Student: How does a binder grip a surface where exposed hydrophobic side chains lie among many lysines and arginines? The target is the ribonuclease P protein component from a Saprospiraceae bacterium, and the binder is an 82-residue minibinder.

Target sequence: MADVSHRHKFPATLRLKSKKQIASLFTNKVSVFNHPLLLKYNIEPIDGLPQVAFSVSKKLFKSAVIRNHIKRKMLESYRLEWRDHLIDIGPQKLVVMWIYIGKTDLDYCEIRSGMVKAMKELNRRVLDFEPKKL

Starting binder: GLSFEERLRRLKEAAEREDFDAAEELLDDADFRRQLGELPEEEAVGLAEFLADKGEDDPDYLDALAYYFSAGQIEQAIKAAQ

Predicted structure:
Amino acid sequence: MADVSHRHKFPATLRLKSKKQIASLFTNKVSVFNHPLLLKYNIEPIDGLPQVAFSVSKKLFKSAVIRNHIKRKMLESYRLEWRDHLIDIGPQKLVVMWIYIGKTDLDYCEIRSGMVKAMKELNRRVLDFEPKKL
Amino acid sequence: GLSFEERLRRLKEAAEREDFDAAEELLDDADFRRQLGELPEEEAVGLAEFLADKGEDDPDYLDALAYYFSAGQIEQAIKAAQ
């Protein structure tokens, strides 16, 4: 059967891997909160599709199995929602990091709902304050 | 107690020898994290890049860095939800 969900594919090129960009996100004080997620983001002057990282701290969840389960739910939520709900900023690239800050391993639907709401808030912030190229 | 500069030196040394448990223990101190947040942006980014580079193949350590560098924002978000 032909792949009818190709818009939901998540190739490795969308995963944020640059140590410099990741470090910049660690220290960036700009964030969006929508339970159970904290979204940190930056705008790079290089054209491209958004790049994403997902984070679940062992400080909050000691079991690696549980942390990986939460990460998979965040990844699945992002894979299904980002094309429809995350803004395309043209000749610039969004770099985003999703940090799970819920106290428990929440249901997939609650994680997905929080992610969509945070994407919408990110869109508003980027549209209002988008850096302009000269 | 240890000075900020001594804690910073110990953090860098722990990361250099890949003792990530020691690095995380230092980062788990709220006063130290507050002082790290007061660093000039270039110094903070340089430190974060150094720490991330030392543990790039350890996703649990990288998750700890994300959590600890974001701790103030996390605390604000939790307080706002109460």
């Amino acid at each position: 059967m032909a792949d009818v969900s190709h818009r939901h594919k998540f190739p490795a090129t969308l995963r944020l891997k640059s140590k410099k960009q990741i470090a910049s996100l660690f220290t960036n004080k700009v964030s969006v909160f929508n339970h159970p997620l904290l979204l940190k983001y930056n705008i790079e002057p290089i054209d491209g599709l958004p790049q994403v990282a997902f984070s679940v701290s062992k400080k909050l969840f000691k079991s690696a199995v549980i942390r990986n389960h939460i990460k998979r739910k965040m990844l699945e939520s992002y894979r299904l929602e980002w094309r429809d709900h995350l803004i395309d900023i043209g000749p610039q690239k969004l770099v985003v990091m999703w940090i799970y800050i819920g106290k428990t391993d929440l249901d997939y639907c609650e994680i997905r709902s929080g992610m969509v709401k945070a994407m919408k808030e990110l869109n508003r912030r980027v549209l209002d304050f988008e850096p302009k190229k000269l | 107690g240890l000075s900020f500069e001594e804690r910073l030196r110990r953090l860098k040394e722990a990361a250099e020898r890949e003792d990530f448990d020691a690095a995380e223990e230092l980062l788990d101190d709220a006063d130290f994290r507050r002082q790290l947040g007061e660093l000039p942006e270039e110094e903070a980014v340089g430190l974060a890049e150094f720490l991330a580079d030392k543990g790039e193949d350890d996703p649990d350590y990288l998750d700890a860095l994300a959590y600890y560098f974001s701790a103030g924002q996390i605390e604000q978000a939790i307080k706002a939800a109460q």

Tutor: It has to cover the greasy patches while leaving the charged groups a partner or access to water. All the structures and binding outcomes we discuss are computed, not measured.

Student: The first trial is E24W+V45N. Binder E24, in helix 2, forms a salt bridge with target K58, while V45, in helix 4, grazes target A23 and T27. Is predicted binding enhanced?

Tutor: No, greatly diminished. The variant has no reliable bound pose. Losing the salt bridge may contribute, but the two changes cannot be separated. The starting design remains the parent, the best design so far, on which the next trial builds.

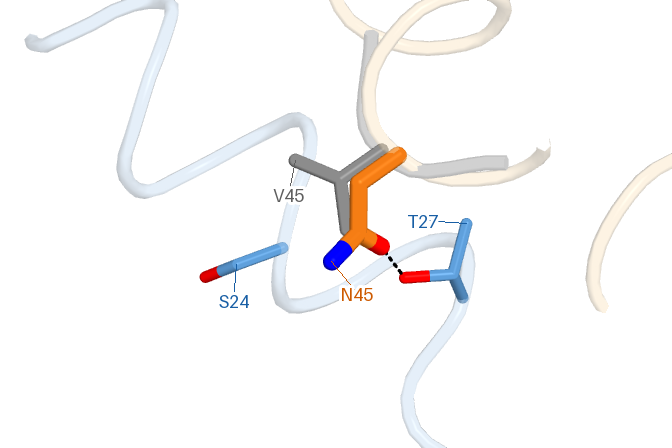
V45N beside target S24 and T27, with the old side chain gray, the new one orange and target residues blue. These views use one predicted model apiece and draw its polar contacts as dashes; the text follows the consensus of the predictions, so the two can differ.

Student: In E49S+Y68I, binder E49 in helix 4 rests against target K20, and Y68 in helix 5 just reaches target K59. Does the variant gain or lose affinity?

Tutor: It is predicted to lose a great deal, and its placement is uncertain. Serine may be too short to reach K20, and it removes a negative charge near that lysine, though losing the tyrosine could also matter.

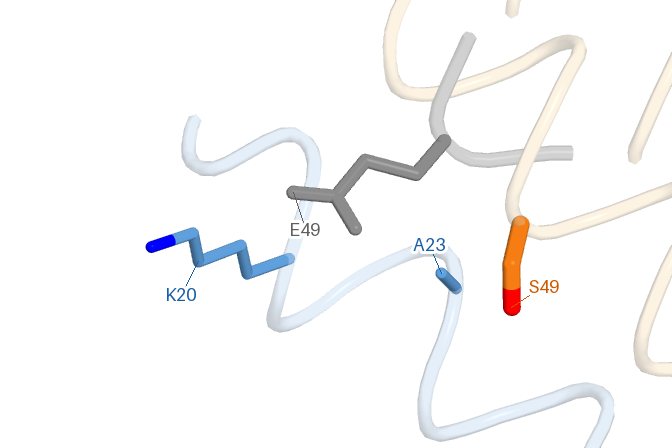
E49S with target K20 and A23.

Student: D63P+Y67A alters helix 5. Binder D63 hydrogen-bonds to target S55, contacts V56 and pairs with K71; Y67 lies against target S57, K59 and L60. A help, a hindrance, or neither?

Tutor: A severe hindrance in the prediction, with no dependable complex. Proline probably disturbs the helix as well as removing the charge pair, and alanine cannot cover the loop as a ring does.

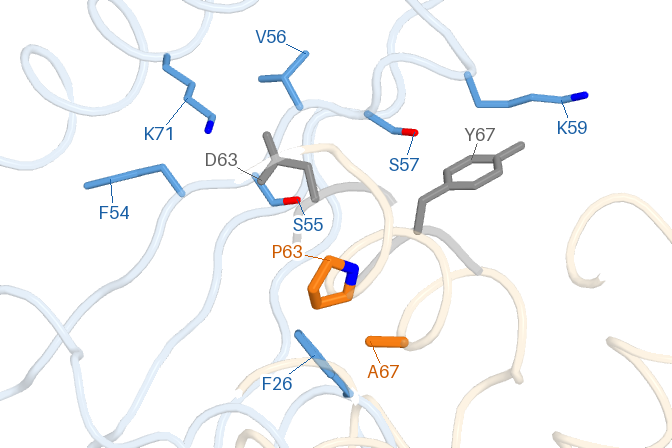
D63P+Y67A laid onto the parent's pose, with target S55, V56, S57, K59 and K71.

Student: D60W+F69A replaces binder D60, which pairs with target R67, and F69, which sits against target F26 and T27. Do these helix 5 changes enhance binding?

Tutor: No, predicted binding is sharply diminished, and no clear pose emerges. A salt bridge and an aromatic contact are removed together, so either loss could be responsible.

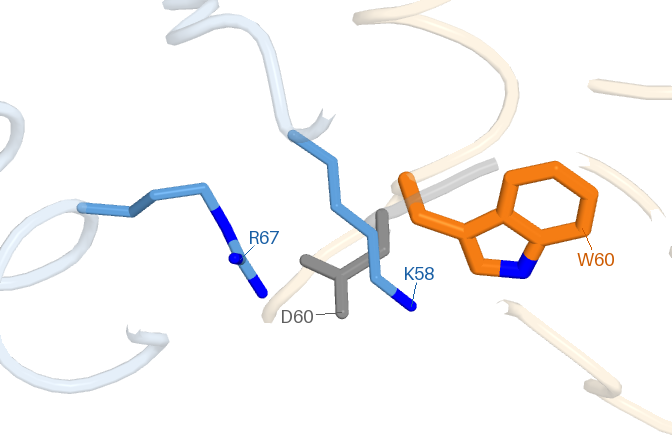
D60W with target K58 and R67.

Student: In E41Q+I78R, neither binder E41 in helix 4 nor I78 in helix 5 has a steady target contact. Is affinity gained or lost?

Tutor: The variant gains predicted affinity and becomes the parent. Q41 hydrogen-bonds to target T27, including its backbone, while R78 finds no steady partner. Binder V45 now meets target S24, and binder L62 meets target I22 and F26. An amide can donate a hydrogen bond where a carboxylate cannot, which plausibly helps, although Q41 is not tested alone.

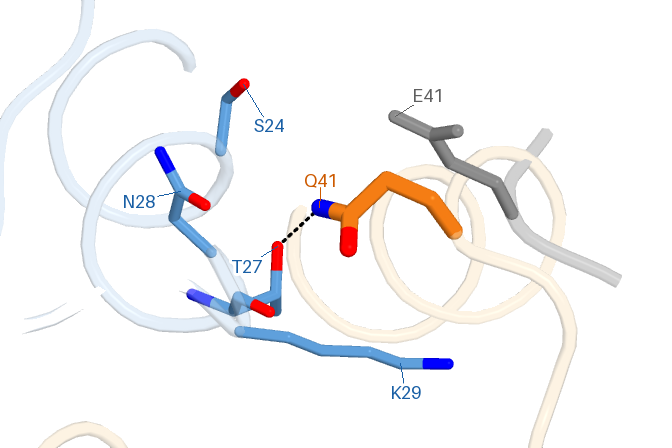
E41Q with target S24, T27, N28 and K29.

Student: What is your verdict on P40E+Q73W? Binder P40 is a loop residue with no lasting target contact, and Q73 in helix 5 hydrogen-bonds to the backbone of target N28 and K29.

Tutor: A large predicted hindrance, leaving no trustworthy pose. Tryptophan may be too bulky beside that target loop, or losing proline may loosen the binder's own loop.

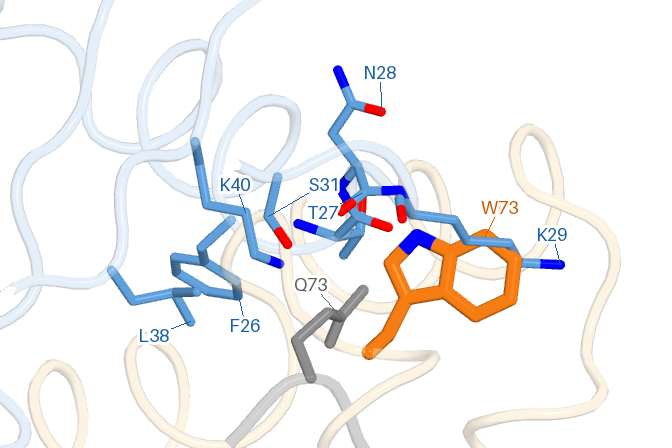
Q73W laid onto the parent's pose, with target N28, K29, S31, L38 and K40.

Student: R33T+Q73E replaces that same backbone-binding glutamine, along with binder R33 in helix 3, which has no steady target partner. Is binding enhanced?

Tutor: Yes, predicted binding is enhanced, and both changes carry forward. E73 trades the backbone bonds for contact with target L38, and binder L62 leaves target F26. Both changes make the binder more negative, which may suit this positive surface.

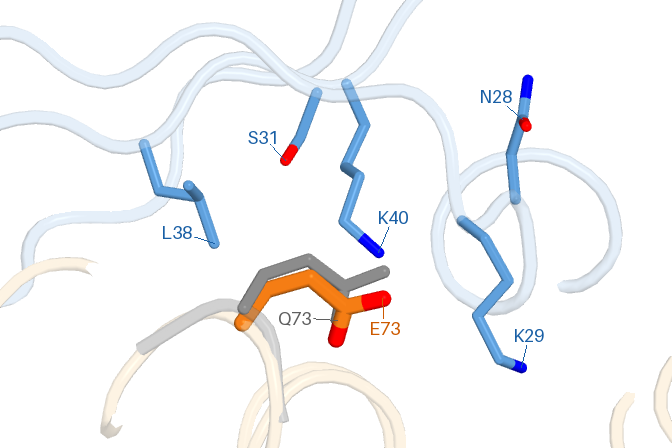
Q73E with target N28, K29, L38 and K40.

Student: Next is V45E+S70A+G72P. Binder V45 touches target S24. In helix 5, S70 only brushes target F26, L38, K40 and I99, and G72 makes no stable contact. Does affinity rise or fall against the parent?

Tutor: Computed affinity falls. E45 rests on target T27, A70 skims L38 and I99, and P72 has no steady contact; binder L62 loses target I22. Proline within a helix is a reasonable suspect, but nothing isolates it.

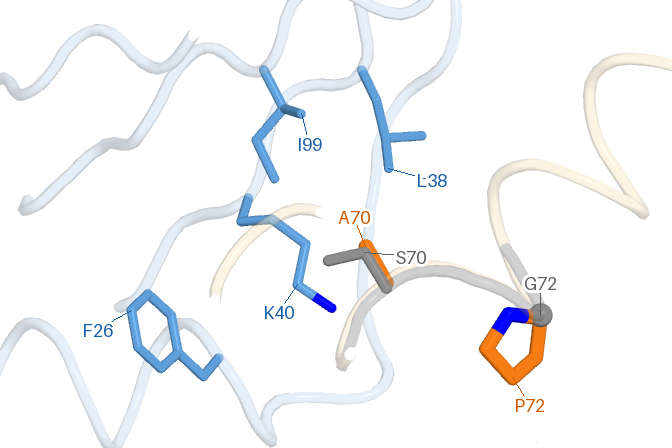
S70A+G72P with target F26, L38, K40 and I99.

Student: Q41E+V45E+A52L lies wholly in helix 4. Binder Q41 hydrogen-bonds to target T27, V45 contacts target S24, and A52 grazes target K19 and A23. Help, hindrance, or neither?

Tutor: A hindrance, as modelled. L52 reaches target K19, I22, A23 and F26, and E45 lies against A23 and S24. Binder A44 gains target T27, while binder L62 loses target I22. E41 no longer hydrogen-bonds to T27, a loss that may outweigh the added packing.

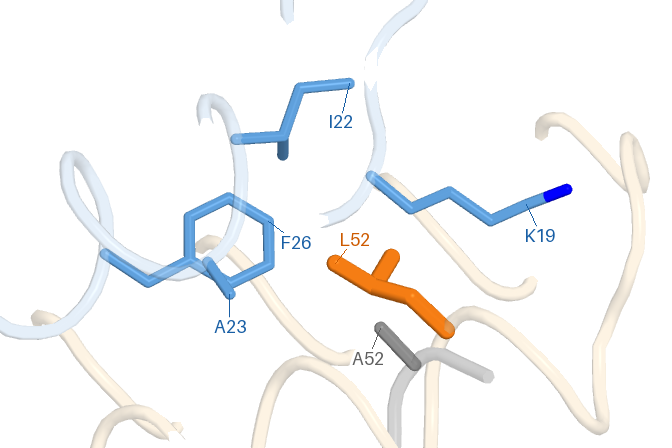
A52L with target K19, I22, A23 and F26.

Student: E18K+D29S+V45E again replaces the valine against target S24, now with two binder loop residues that lack steady target contacts. Is binding enhanced?

Tutor: Yes, enhanced in the prediction, making this the parent. E45 both touches and hydrogen-bonds to target S24. Binder Q41 and A44 settle against target T27, although binder L62 loses target I22. The new hydrogen bond may help, as may the loop changes. V45E also appears in two losing variants, so a grouped loss need not condemn every change in it.

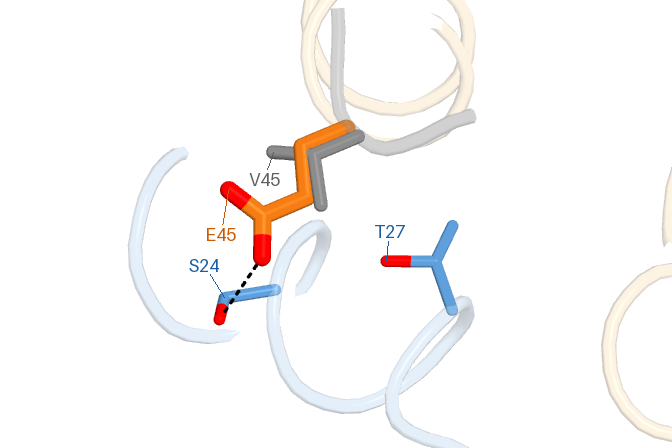
V45E with target S24 and T27.

Student: Consider L62I+E73Q+R78M in helix 5. In this parent, L62 skims target K19 and F26, and E73 contacts target L38 and forms a salt bridge with K40. Binder R78 hydrogen-bonds to the backbone of target I101 and lies against the similarly charged K103. Is affinity gained or lost?

Tutor: Neither; predicted affinity is about the same, and the parent stays. I62 remains peripheral, Q73 regains the backbone of target N28 and K29, and M78 rests on target I101. Position 73 seems to have two workable arrangements, and methionine may trade a hydrogen bond for relief from repulsion.

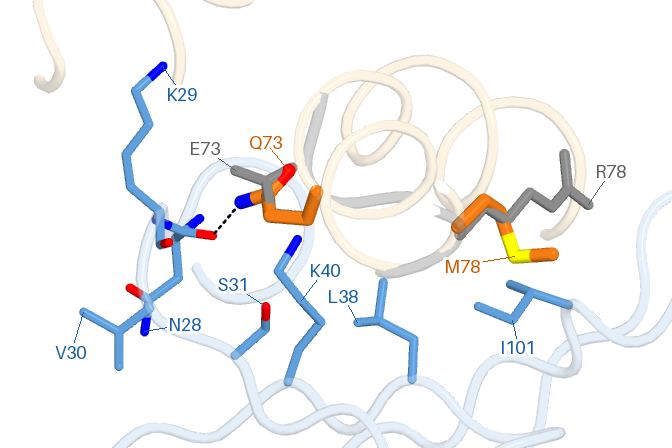
E73Q+R78M with target N28, K29, L38, K40 and I101.

Student: Could you give your verdict on D28Y+A77Y? Binder loop residue D28 pairs with target K59, and A77 in helix 5 sits against target F33.

Tutor: A major hindrance to predicted binding. Y28 touches K59 without a salt bridge, and Y77 contacts target F33 and L38. Elsewhere, binder G37 and E45 lose their hydrogen bonds to target K29 and S24, and binder Q41 loses packing against target T27. The larger rings may shift the binder out of its seat.

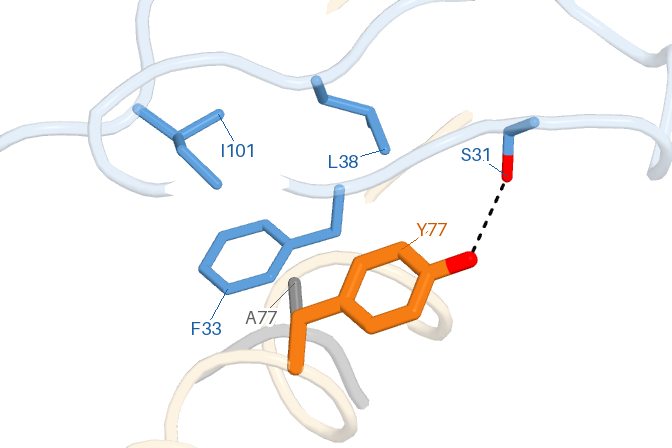
A77Y with target S31, F33, L38 and I101.

Student: In D60T+D63H, binder D60 contacts target K58 and pairs with R67, while D63 hydrogen-bonds to target S55 and the V56 backbone and pairs with K71. Is binding enhanced?

Tutor: No, it is predicted to be greatly diminished, with no convincing pose. Every variant that replaces either aspartate fares badly, suggesting that these charge pairs matter, though neither is changed alone.

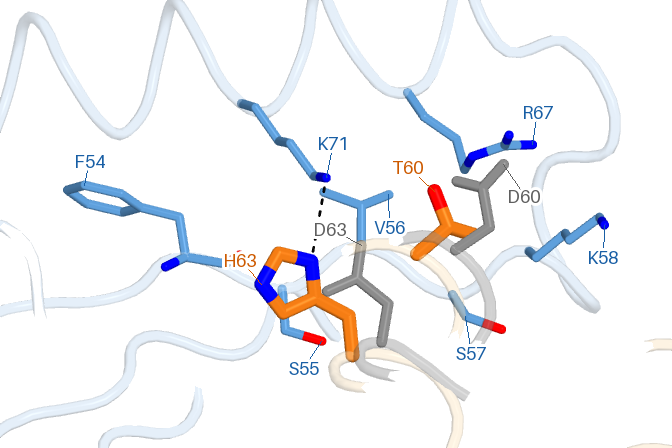
D60T+D63H with target S55, V56, K58, R67 and K71.

Student: L65D+R78K replaces binder L65, on helix 5 against target F26, and the arginine beside target I101 and K103. Does it gain or lose affinity?

Tutor: It loses heavily in computed affinity and cannot be placed reliably. Pressing a carboxylate against phenylalanine is probably costly, because it sheds water without gaining a partner. Lysine may also miss the arginine's backbone bond.

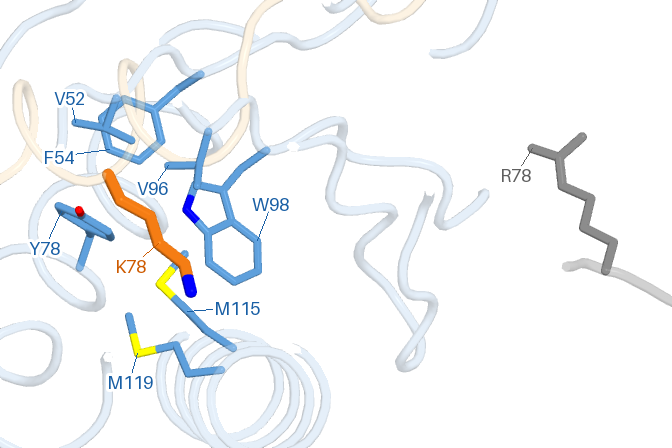
R78K laid onto the parent's pose, with target V52, F54, Y78 and W98.

Student: E49D+R78V shortens both the binder glutamate against target K20 and that same arginine. Help, hindrance, or neither?

Tutor: A strong hindrance, by prediction. D49 scarcely reaches target K20 and A23, V78 only grazes target I101, and binder Q41 loses packing against target T27. Reach may matter at both positions: serine at 49 also accompanies a loss, while the long methionine at 78 appears tolerated.

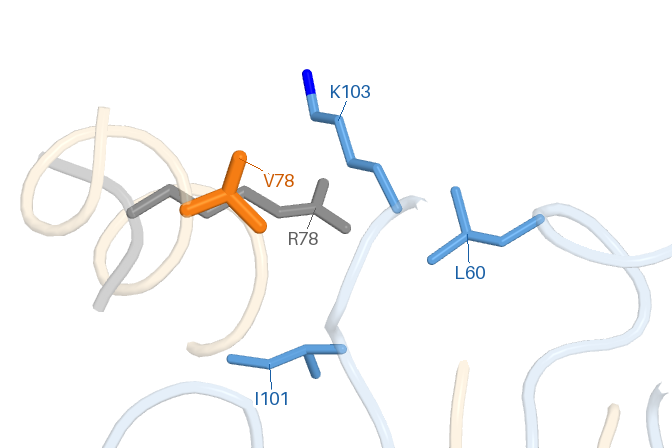
R78V with target L60, I101 and K103.

Student: In F69Q+A77S, binder F69 covers target F26 and T27, and A77 meets target F33. Is binding enhanced?

Tutor: No, modelled binding is much diminished, with no well-defined complex. Both changes put polar groups where the target offers aromatic rings, which probably weakens hydrophobic packing.

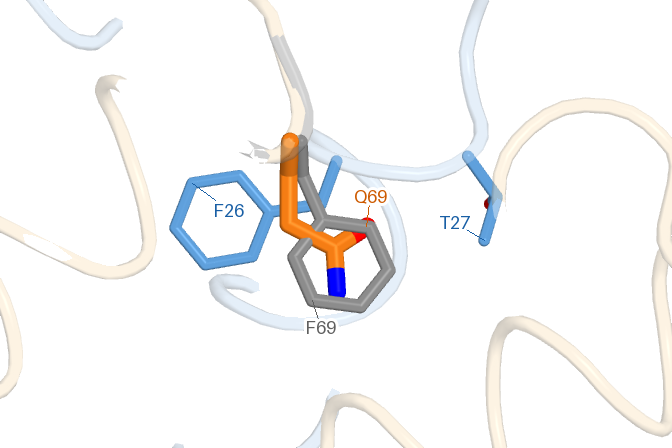
F69Q with target F26 and T27.

Student: Which design is best overall?

Tutor: The one carrying E18K+D29S+R33T+E41Q+V45E+Q73E+I78R. It is predicted to bind far better than the start, with a confidently modelled interface.

Its sequence: GLSFEERLRRLKEAAERKDFDAAEELLDSADFTRQLGELPQEEAEGLAEFLADKGEDDPDYLDALAYYFSAGEIEQARKAAQ

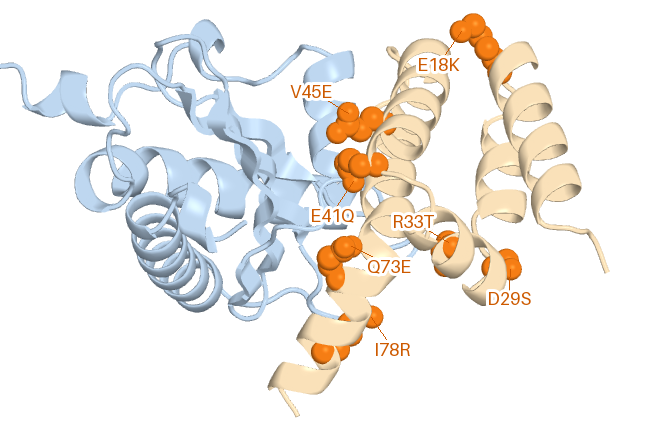
The whole final complex, with the target pale blue, the binder pale orange and side chains that differ from the start as orange spheres.

Student: So what does this target want from a binder?

Tutor: The predictions favor a hydrophobic face on helix 5: binder L65, A66 and F69 against target F26, small A77 and A81 against target F33, I74 against target I101, and Y67 along the target loop around K59. Around it they favor acids, with binder E24, D28, D60, D63 and E73 pairing with target K58, K59, R67, K71 and K40, respectively. Glutamine also appears workable at 73.

On helix 4, they favor an amide at 41 for target T27, a glutamate at 45 that can hydrogen-bond to target S24, and glutamate's reach at 49 for target K20. Binder position 78 seems to suit arginine or methionine near target I101.

They disfavor removing the acids at 24, 28, 60 and 63, putting polar groups against the target's phenylalanines, adding large rings at 73 or 77, and placing proline in helix 5. Since every trial combines changes, each of these preferences remains an inference.